Engineer: The site on TsaE, a tRNA threonylcarbamoyladenosine biosynthesis protein from Eubacteriales, is mostly loops, mixing greasy side chains with hydroxyls and charges. How does an antibody Fv cover the greasy parts while satisfying the polar ones?

The target is: MIGNNIGRNAKPDDVICLVGDLGVGKTIITKGIAEALRINENITSPTFTIVNEYEGVNLNLYHFDTYRIVDENEMWEIGFEEYLYKKGICVIEWADTIKNLIPKNSIWIYIEKDLSKGEEYRKITIEN

The starting Fv is: VH: QVQLVQSGAEVKKPGASVKVSCKASGYTSDNYLMNWVRQAPGQGLEWMGLIKPASGKTNYAQKLQGRVTMTTDTSTSTAYMELRSLRSDDTAVYYCARLDLDTNRVYWGQGTLVTVSS VL: DIQMTQSPSSLSASVGDRVTITCKASQNIRNLLGWYQQKPGKAPKRLIYSAKYLDSGVPSRFSGSGSGTEFTLTISNLQPEDFATYYCQQADLLSWTFGQGTKLEIK

Co-folded model of the target and the binder:
Amino acid sequence: MIGNNIGRNAKPDDVICLVGDLGVGKTIITKGIAEALRINENITSPTFTIVNEYEGVNLNLYHFDTYRIVDENEMWEIGFEEYLYKKGICVIEWADTIKNLIPKNSIWIYIEKDLSKGEEYRKITIEN
Amino acid sequence: QVQLVQSGAEVKKPGASVKVSCKASGYTSDNYLMNWVRQAPGQGLEWMGLIKPASGKTNYAQKLQGRVTMTTDTSTSTAYMELRSLRSDDTAVYYCARLDLDTNRVYWGQGTLVTVSS
Amino acid sequence: DIQMTQSPSSLSASVGDRVTITCKASQNIRNLLGWYQQKPGKAPKRLIYSAKYLDSGVPSRFSGSGSGTEFTLTISNLQPEDFATYYCQQADLLSWTFGQGTKLEIK
Repeated sequence: MIGNNIGRNAKPDDVICLVGDLGVGKTIITKGIAEALRINENITSPTFTIVNEYEGVNLNLYHFDTYRIVDENEMWEIGFEEYLYKKGICVIEWADTIKNLIPKNSIWIYIEKDLSKGEEYRKITIEN
Repeated sequence: QVQLVQSGAEVKKPGASVKVSCKASGYTSDNYLMNWVRQAPGQGLEWMGLIKPASGKTNYAQKLQGRVTMTTDTSTSTAYMELRSLRSDDTAVYYCARLDLDTNRVYWGQGTLVTVSS
Repeated sequence: DIQMTQSPSSLSASVGDRVTITCKASQNIRNLLGWYQQKPGKAPKRLIYSAKYLDSGVPSRFSGSGSGTEFTLTISNLQPEDFATYYCQQADLLSWTFGQGTKLEIK
């Protein structure tokens, strides 16, 4: 599972951007990352809270859902820039809504369904 | 395989409150939104609001703001919708509708008839 | 506030016909449009999500199209079980809005 591999290779201040329609598995990838970080809490997308913080053994997870963000100033109000430097990993669902705020060295993961290839098929594209 | 079972029909007088429950069974995840939708007799579907159970955050239809409260008890996999200060035009079938955010599947309860009459 | 307007409000058709139902949104909703079928005494059943994708178990005679503000549900080769009321739905993760409904009756 790609999420577990990302989590095993995670370094402080890594930013992982997850882009894809509802139901493609963004949060499932985040759960895989959390599992690799030995996080025991249930992972769920923070659609209304925007960010959830999870304590891992060596590395904390800052899980974002930016679906509802209309104005990038909203991210400043929650202290987004500080999370980028807190020595944890930031995993951002719907990151394309705040693309201008994302560091250039961030990892972008695009997840797509293709129903012509079956309901469980996923095409995953990774960009640096 | 997810099944939503709602509480039974209720008859209320104007001014009272009603609390409808919606219990999930089968495989369930925490990553979902619970929507509530009502339908007056002979009328269309009207969205009432939603709750994200993991955070307890809600968003209510403007028309119902101040009269509706949505809550969950995650230990029993049960969602609740309470509508206060009932009026005769609140007579409707009330549905819970669970949107799984991981799969984009939607599950509906069987509906609960609430009748408000003097 | 987003308003969803369906047309027609009702129509009559025969088994085997092809019918089209249109839904207009008061503002651009991209592809965030669903289609529901409801039979008397039953909960609504989603047929289409994201404007054009069939939900699980929905026959291929149902199809959806459109984006932005104008959307269409097409039902080909009508079957007896297709006589029901149909609703379009704007649906994002923050709220839902249903159209007024279209009653499809057998002729």

Analyst: The heavy chain (HC) meets target L22, F48, a polar stretch around T44 and the helix bearing K31. The light chain (LC) reaches L22, F48, Y67 and L115. Numbering is sequential along each chain. All structures and binding effects here are computed and would need experimental confirmation.

Engineer: Does D to K at HC position 102 make it bind better?

Analyst: No, predicted binding is far worse. HC D102 rests against target I28 and forms a salt bridge with K31. With lysine, no reliable pose emerges, plausibly because positive now faces positive. The start remains the incumbent, the best design so far.

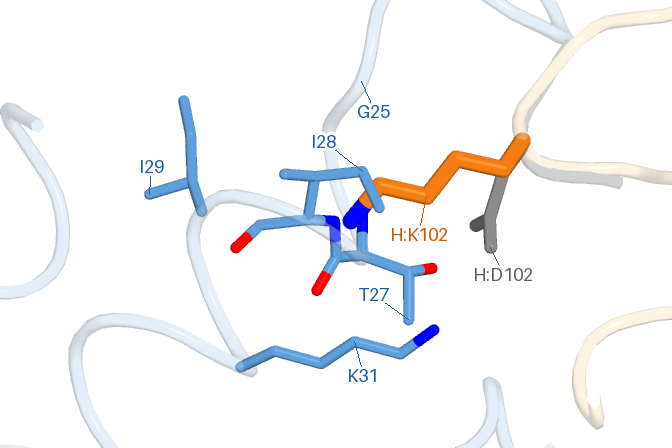
HC D102K is overlaid on the earlier pose near target I28 and K31, with the old side chain gray, the new orange and the target blue. Throughout, dashed lines are the polar contacts of just the one model drawn; only those that persist from model to model count as bonds in the text.

Engineer: Do D to N at HC position 30 and N to A at HC position 104 together improve or spoil binding?

Analyst: They improve predicted binding and are carried forward. HC 30 trades a hydrogen bond to target N42 for contact with T44, including a backbone hydrogen bond. HC A104 still touches target L22, a natural partner for a methyl group. LC Y49 gains a hydrogen bond to target K113, while HC R105 loses its salt bridge to target E119. Neither edit can be credited separately.

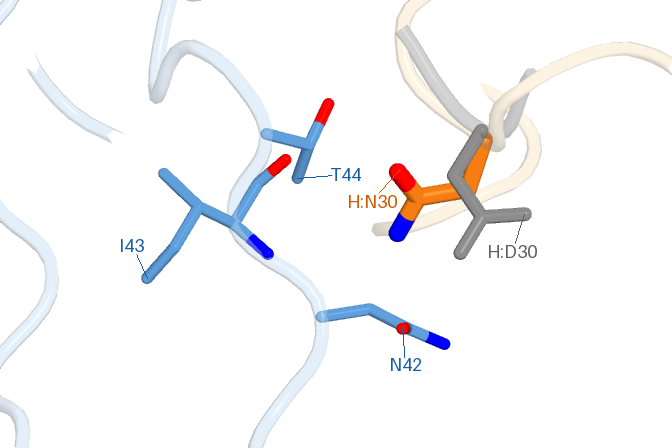
HC D30N is shown with target N42, I43 and T44.

Engineer: Does binding survive L to D at LC position 32?

Analyst: Yes, it is predicted to be about unchanged. Leucine only grazes target Y67, whereas aspartate hydrogen-bonds to it. The cost of stripping water from a carboxylate may cancel that gain. The incumbent stays.

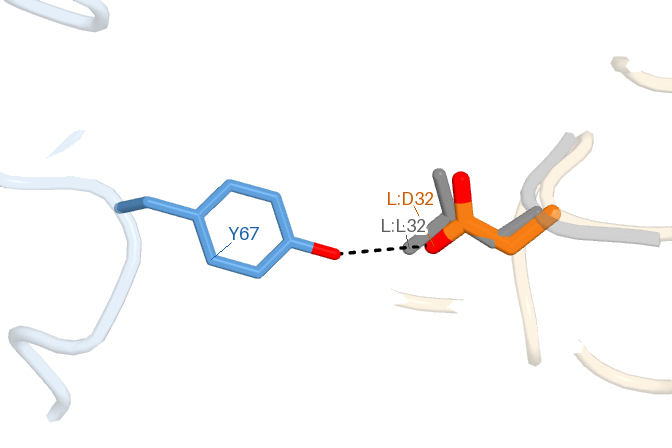
LC L32D is shown with target Y67.

Engineer: How does L to F at LC position 93 affect recognition?

Analyst: Modelled recognition suffers, so leucine stays. It nestles against target L22, T47 and Y67, with a backbone hydrogen bond to Y67. Phenylalanine also reaches W94 but loses that bond, and HC L101 comes off target L22. The ring may be too bulky here.

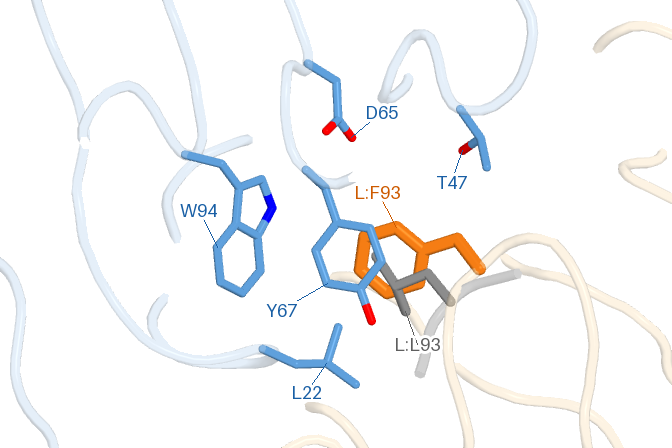
LC L93F is shown with target L22, T47, Y67 and W94.

Engineer: Does R to F at LC position 30 help?

Analyst: No, the design is predicted to bind worse and is dropped. Arginine merely brushes target Y67, and phenylalanine finds no lasting partner. The contacts don't explain the loss.

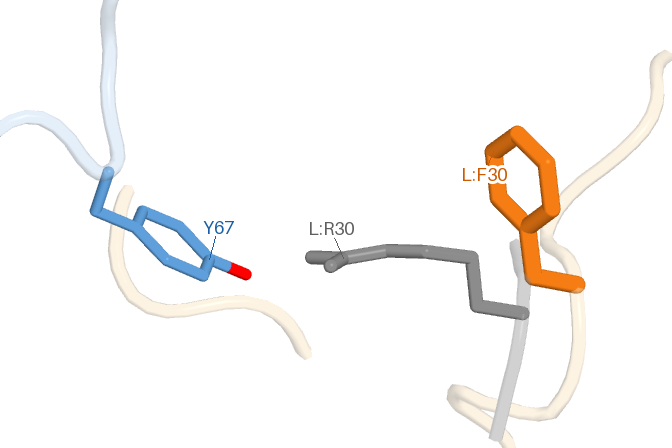
LC R30F is shown with target Y67.

Engineer: Does N to R at LC position 31 improve or spoil things?

Analyst: Neither, by the prediction, so the incumbent holds. Asparagine hydrogen-bonds to target D21; arginine makes no stable contact despite its complementary charge. The bridge from HC R105 to target E119 returns, possibly compensating.

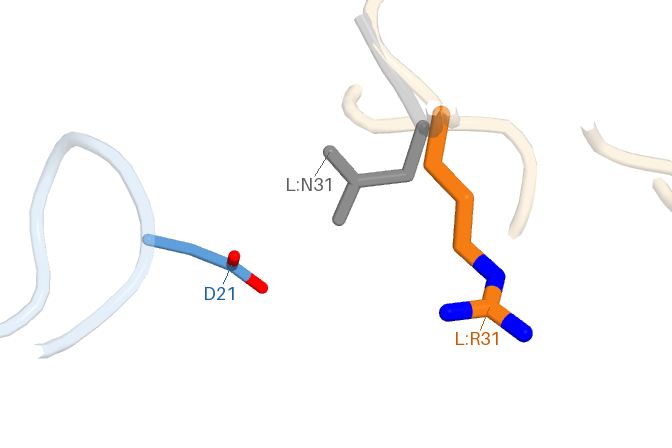
LC N31R is shown with target D21.

Engineer: Does binding withstand D to Y at HC position 102 with L to Q at LC position 32?

Analyst: No, computed binding weakens sharply, and both are discarded. Tyrosine touches target T27, I28 and K31 and bonds to the I43 backbone, but gives up the salt bridge. HC N30 loses target T44, and HC N31 loses its bond to target T27. LC Q32 bonds to target Y67, as the harmless aspartate does, so I suspect the tyrosine, though it isn't isolated.

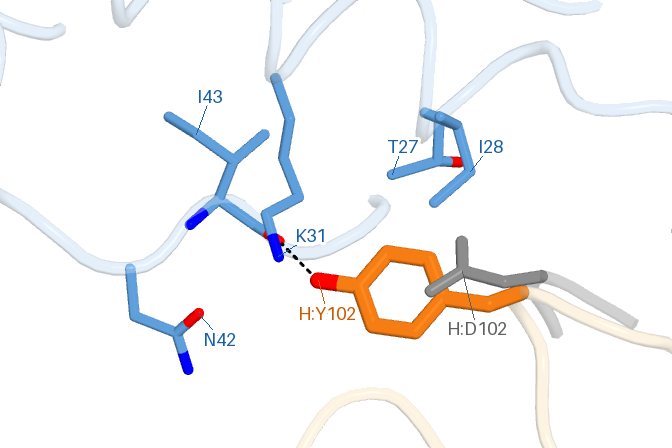
HC D102Y is shown with target T27, I28, K31 and I43.

Engineer: What does N to H at HC position 31 do to recognition?

Analyst: Predicted recognition suffers badly, so asparagine stays. Its amide hydrogen-bonds to target T27, T44 and the S45 backbone. Histidine keeps only the S45 bond, and HC N30 and K52 lose their bonds to target T44 too. The ring probably cannot match the amide's geometry.

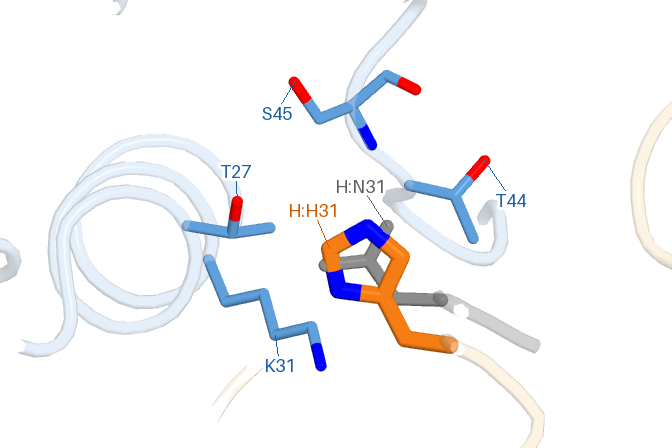
HC N31H is shown with target T27, T44 and S45.

Engineer: Is A to M at HC position 104 any better?

Analyst: No, it is predicted to be far worse, and alanine stays. Alanine sits against target L22, while methionine leaves the complex without a trustworthy pose. Since asparagine also fits, the likely problem is length.

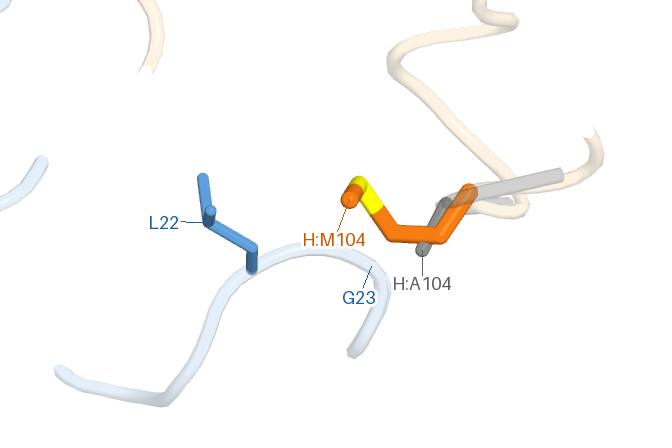
HC A104M is shown with target L22 and G23.

Engineer: Does L to A at LC position 94 help or hurt?

Analyst: It seems to do neither in the prediction, and isn't adopted. Leucine touches target F48 and R68, alanine only R68. That F48 contact may be dispensable, or offset as LC D92 bonds to target Y67 and HC R105 regains target E119.

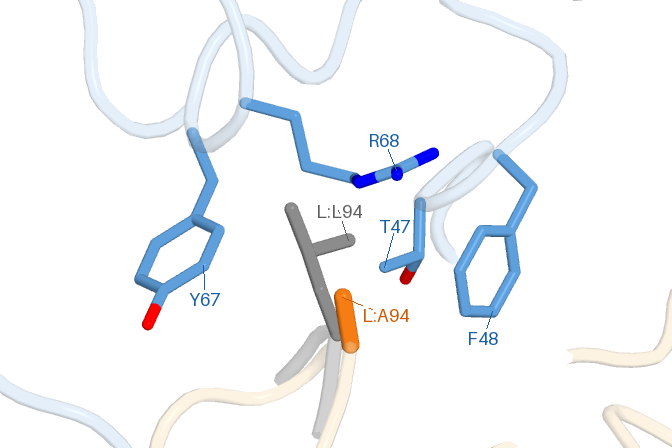
LC L94A is shown with target F48 and R68.

Engineer: Does binding survive L to I at LC position 93?

Analyst: Yes, predicted binding improves, making this the incumbent. Isoleucine exchanges target T47 for W94 while keeping L22, Y67 and the backbone hydrogen bond. HC N59 also gains target F48. Phenylalanine brings those same new contacts, so the advantage probably lies in adding them without sacrificing that bond.

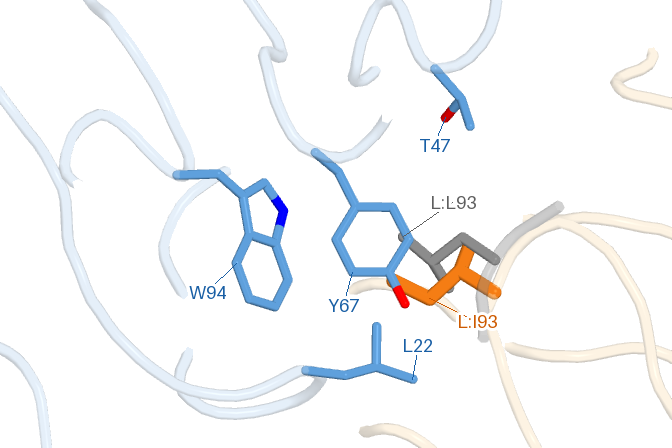
LC L93I is shown with target L22, T47, Y67 and W94.

Engineer: How does L to I at LC position 54 affect recognition?

Analyst: Modelled recognition looks essentially the same, and leucine stays. Both isomers only skim target L115, so their shape probably matters little.

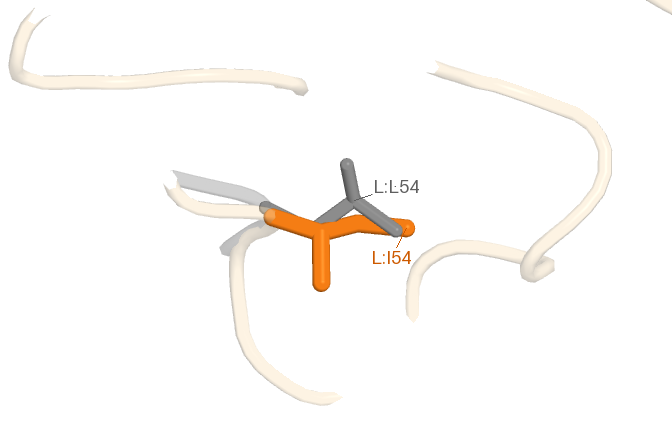
LC L54I is shown with no target residue close enough to draw.

Engineer: Do L to W at HC position 50 and L to Y at HC position 101 strengthen binding?

Analyst: No, expected binding falls steeply, and both leucines stay. HC L50 lies against target F48 and HC L101 against target L22. With both aromatics, no dependable pose appears. Crowding is plausible, but either edit could be responsible.

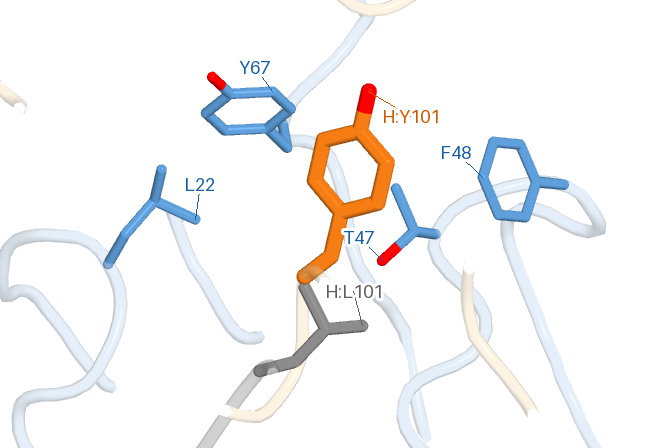
HC L101Y is shown with target L22, T47, F48 and Y67.

Engineer: Does L to F at LC position 33 improve or spoil binding?

Analyst: Neither, as computed. Neither side chain holds a contact with the target, and the incumbent stands.

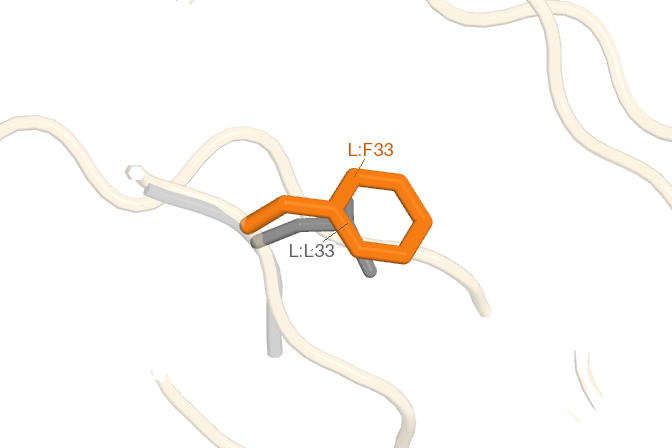
LC L33F is shown with no target residue close enough to draw.

Engineer: Does binding stay intact with L to F at HC position 99?

Analyst: No, it is predicted to weaken, so leucine stays. Both residues touch target L22, but with phenylalanine HC L101 loses that same partner and LC I93 loses its backbone bond to target Y67. The ring seems to displace its neighbours.

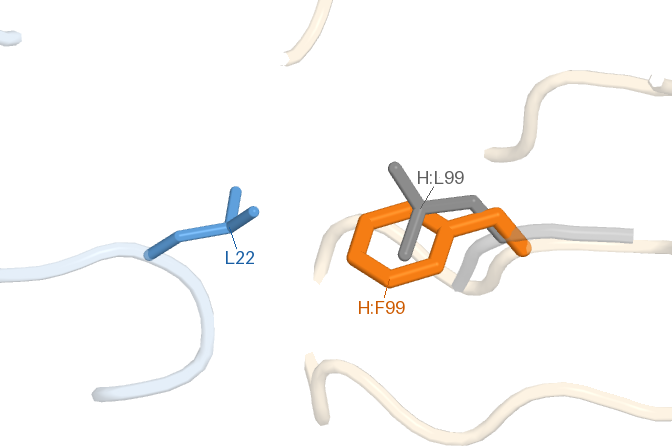
HC L99F is shown with target L22.

Engineer: What is the effect of K to N at HC position 57?

Analyst: Predicted recognition improves, and this becomes the incumbent. Both side chains lie against target F48, and HC N30 regains side contact with target T44. A shorter, neutral residue may settle more easily beside the ring, though the contacts say little.

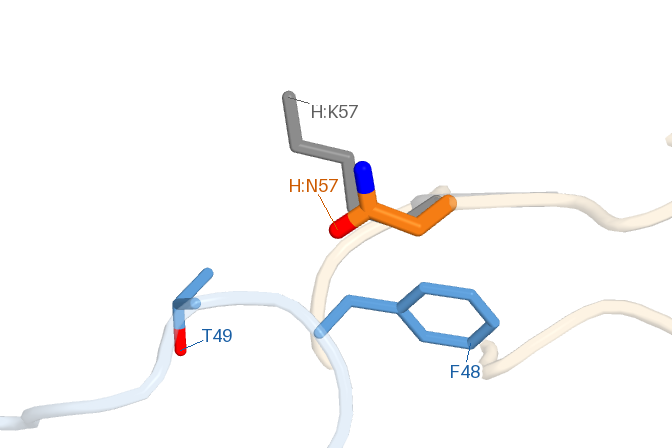
HC K57N is shown with target F48 and T49.

Engineer: Do N to D at HC position 31 and D to L at LC position 92 make it bind better?

Analyst: No, predicted binding is far worse, and neither is kept. HC D31 bonds to target S45 but loses the bonds to T27 and T44, perhaps for want of the amide's hydrogen donor. HC N30 and K52 lose their bonds to target T44 as well. At LC 92, aspartate touches and hydrogen-bonds to target Y67, which leucine hardly reaches. The blame can't be divided.

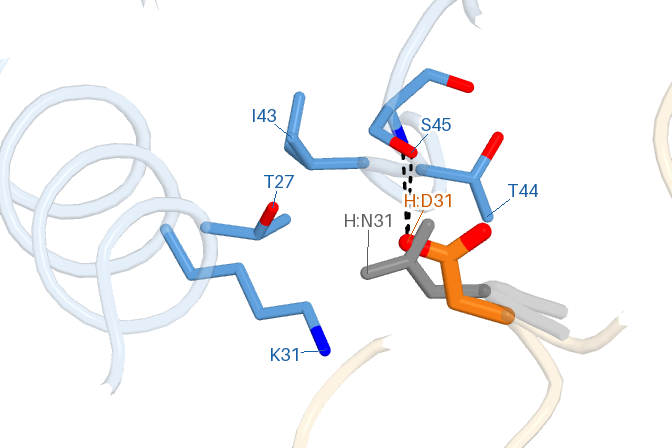
HC N31D is shown with target T27, T44 and S45.

Engineer: Which design is best overall, and what does this target want?

Analyst: The best carries HC D30N, K57N and N104A with LC L93I, and is predicted to bind far better than the start, in a confidently modelled pose.

Its sequence is: VH: QVQLVQSGAEVKKPGASVKVSCKASGYTSNNYLMNWVRQAPGQGLEWMGLIKPASGNTNYAQKLQGRVTMTTDTSTSTAYMELRSLRSDDTAVYYCARLDLDTARVYWGQGTLVTVSS VL: DIQMTQSPSSLSASVGDRVTITCKASQNIRNLLGWYQQKPGKAPKRLIYSAKYLDSGVPSRFSGSGSGTEFTLTISNLQPEDFATYYCQQADILSWTFGQGTKLEIK

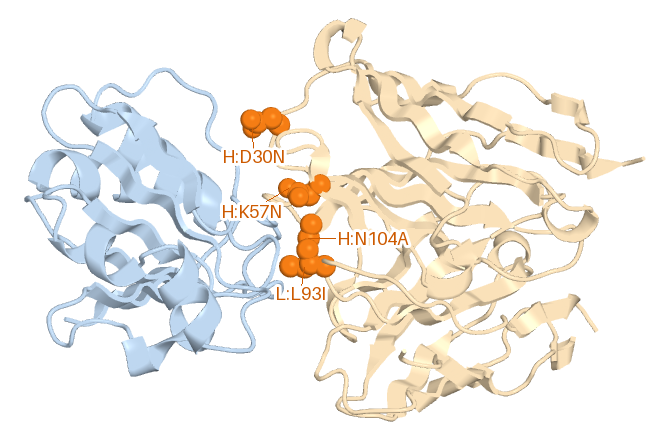
The final complex shows the target in pale blue, the binder in pale orange and the changed side chains as orange spheres.

Analyst: The predictions favor compact aliphatic side chains around target L22: leucine at HC 99 and 101, a small residue at HC 104, and isoleucine at LC 93, which also meets target Y67 and W94. Target F48 is covered by HC L50, K52 and N59, with asparagine preferred to lysine at HC 57.

On the polar side, they favor an amide at HC 31 for target T27, T44 and S45, supported by HC N30 and K52, and an acid at HC 102 facing target K31. LC 32, 33, 54 and 94 tolerate the single edits tried. The things to avoid are bulk around target L22, a positive charge opposite K31, and trading established hydrogen bonds for extra surface contact.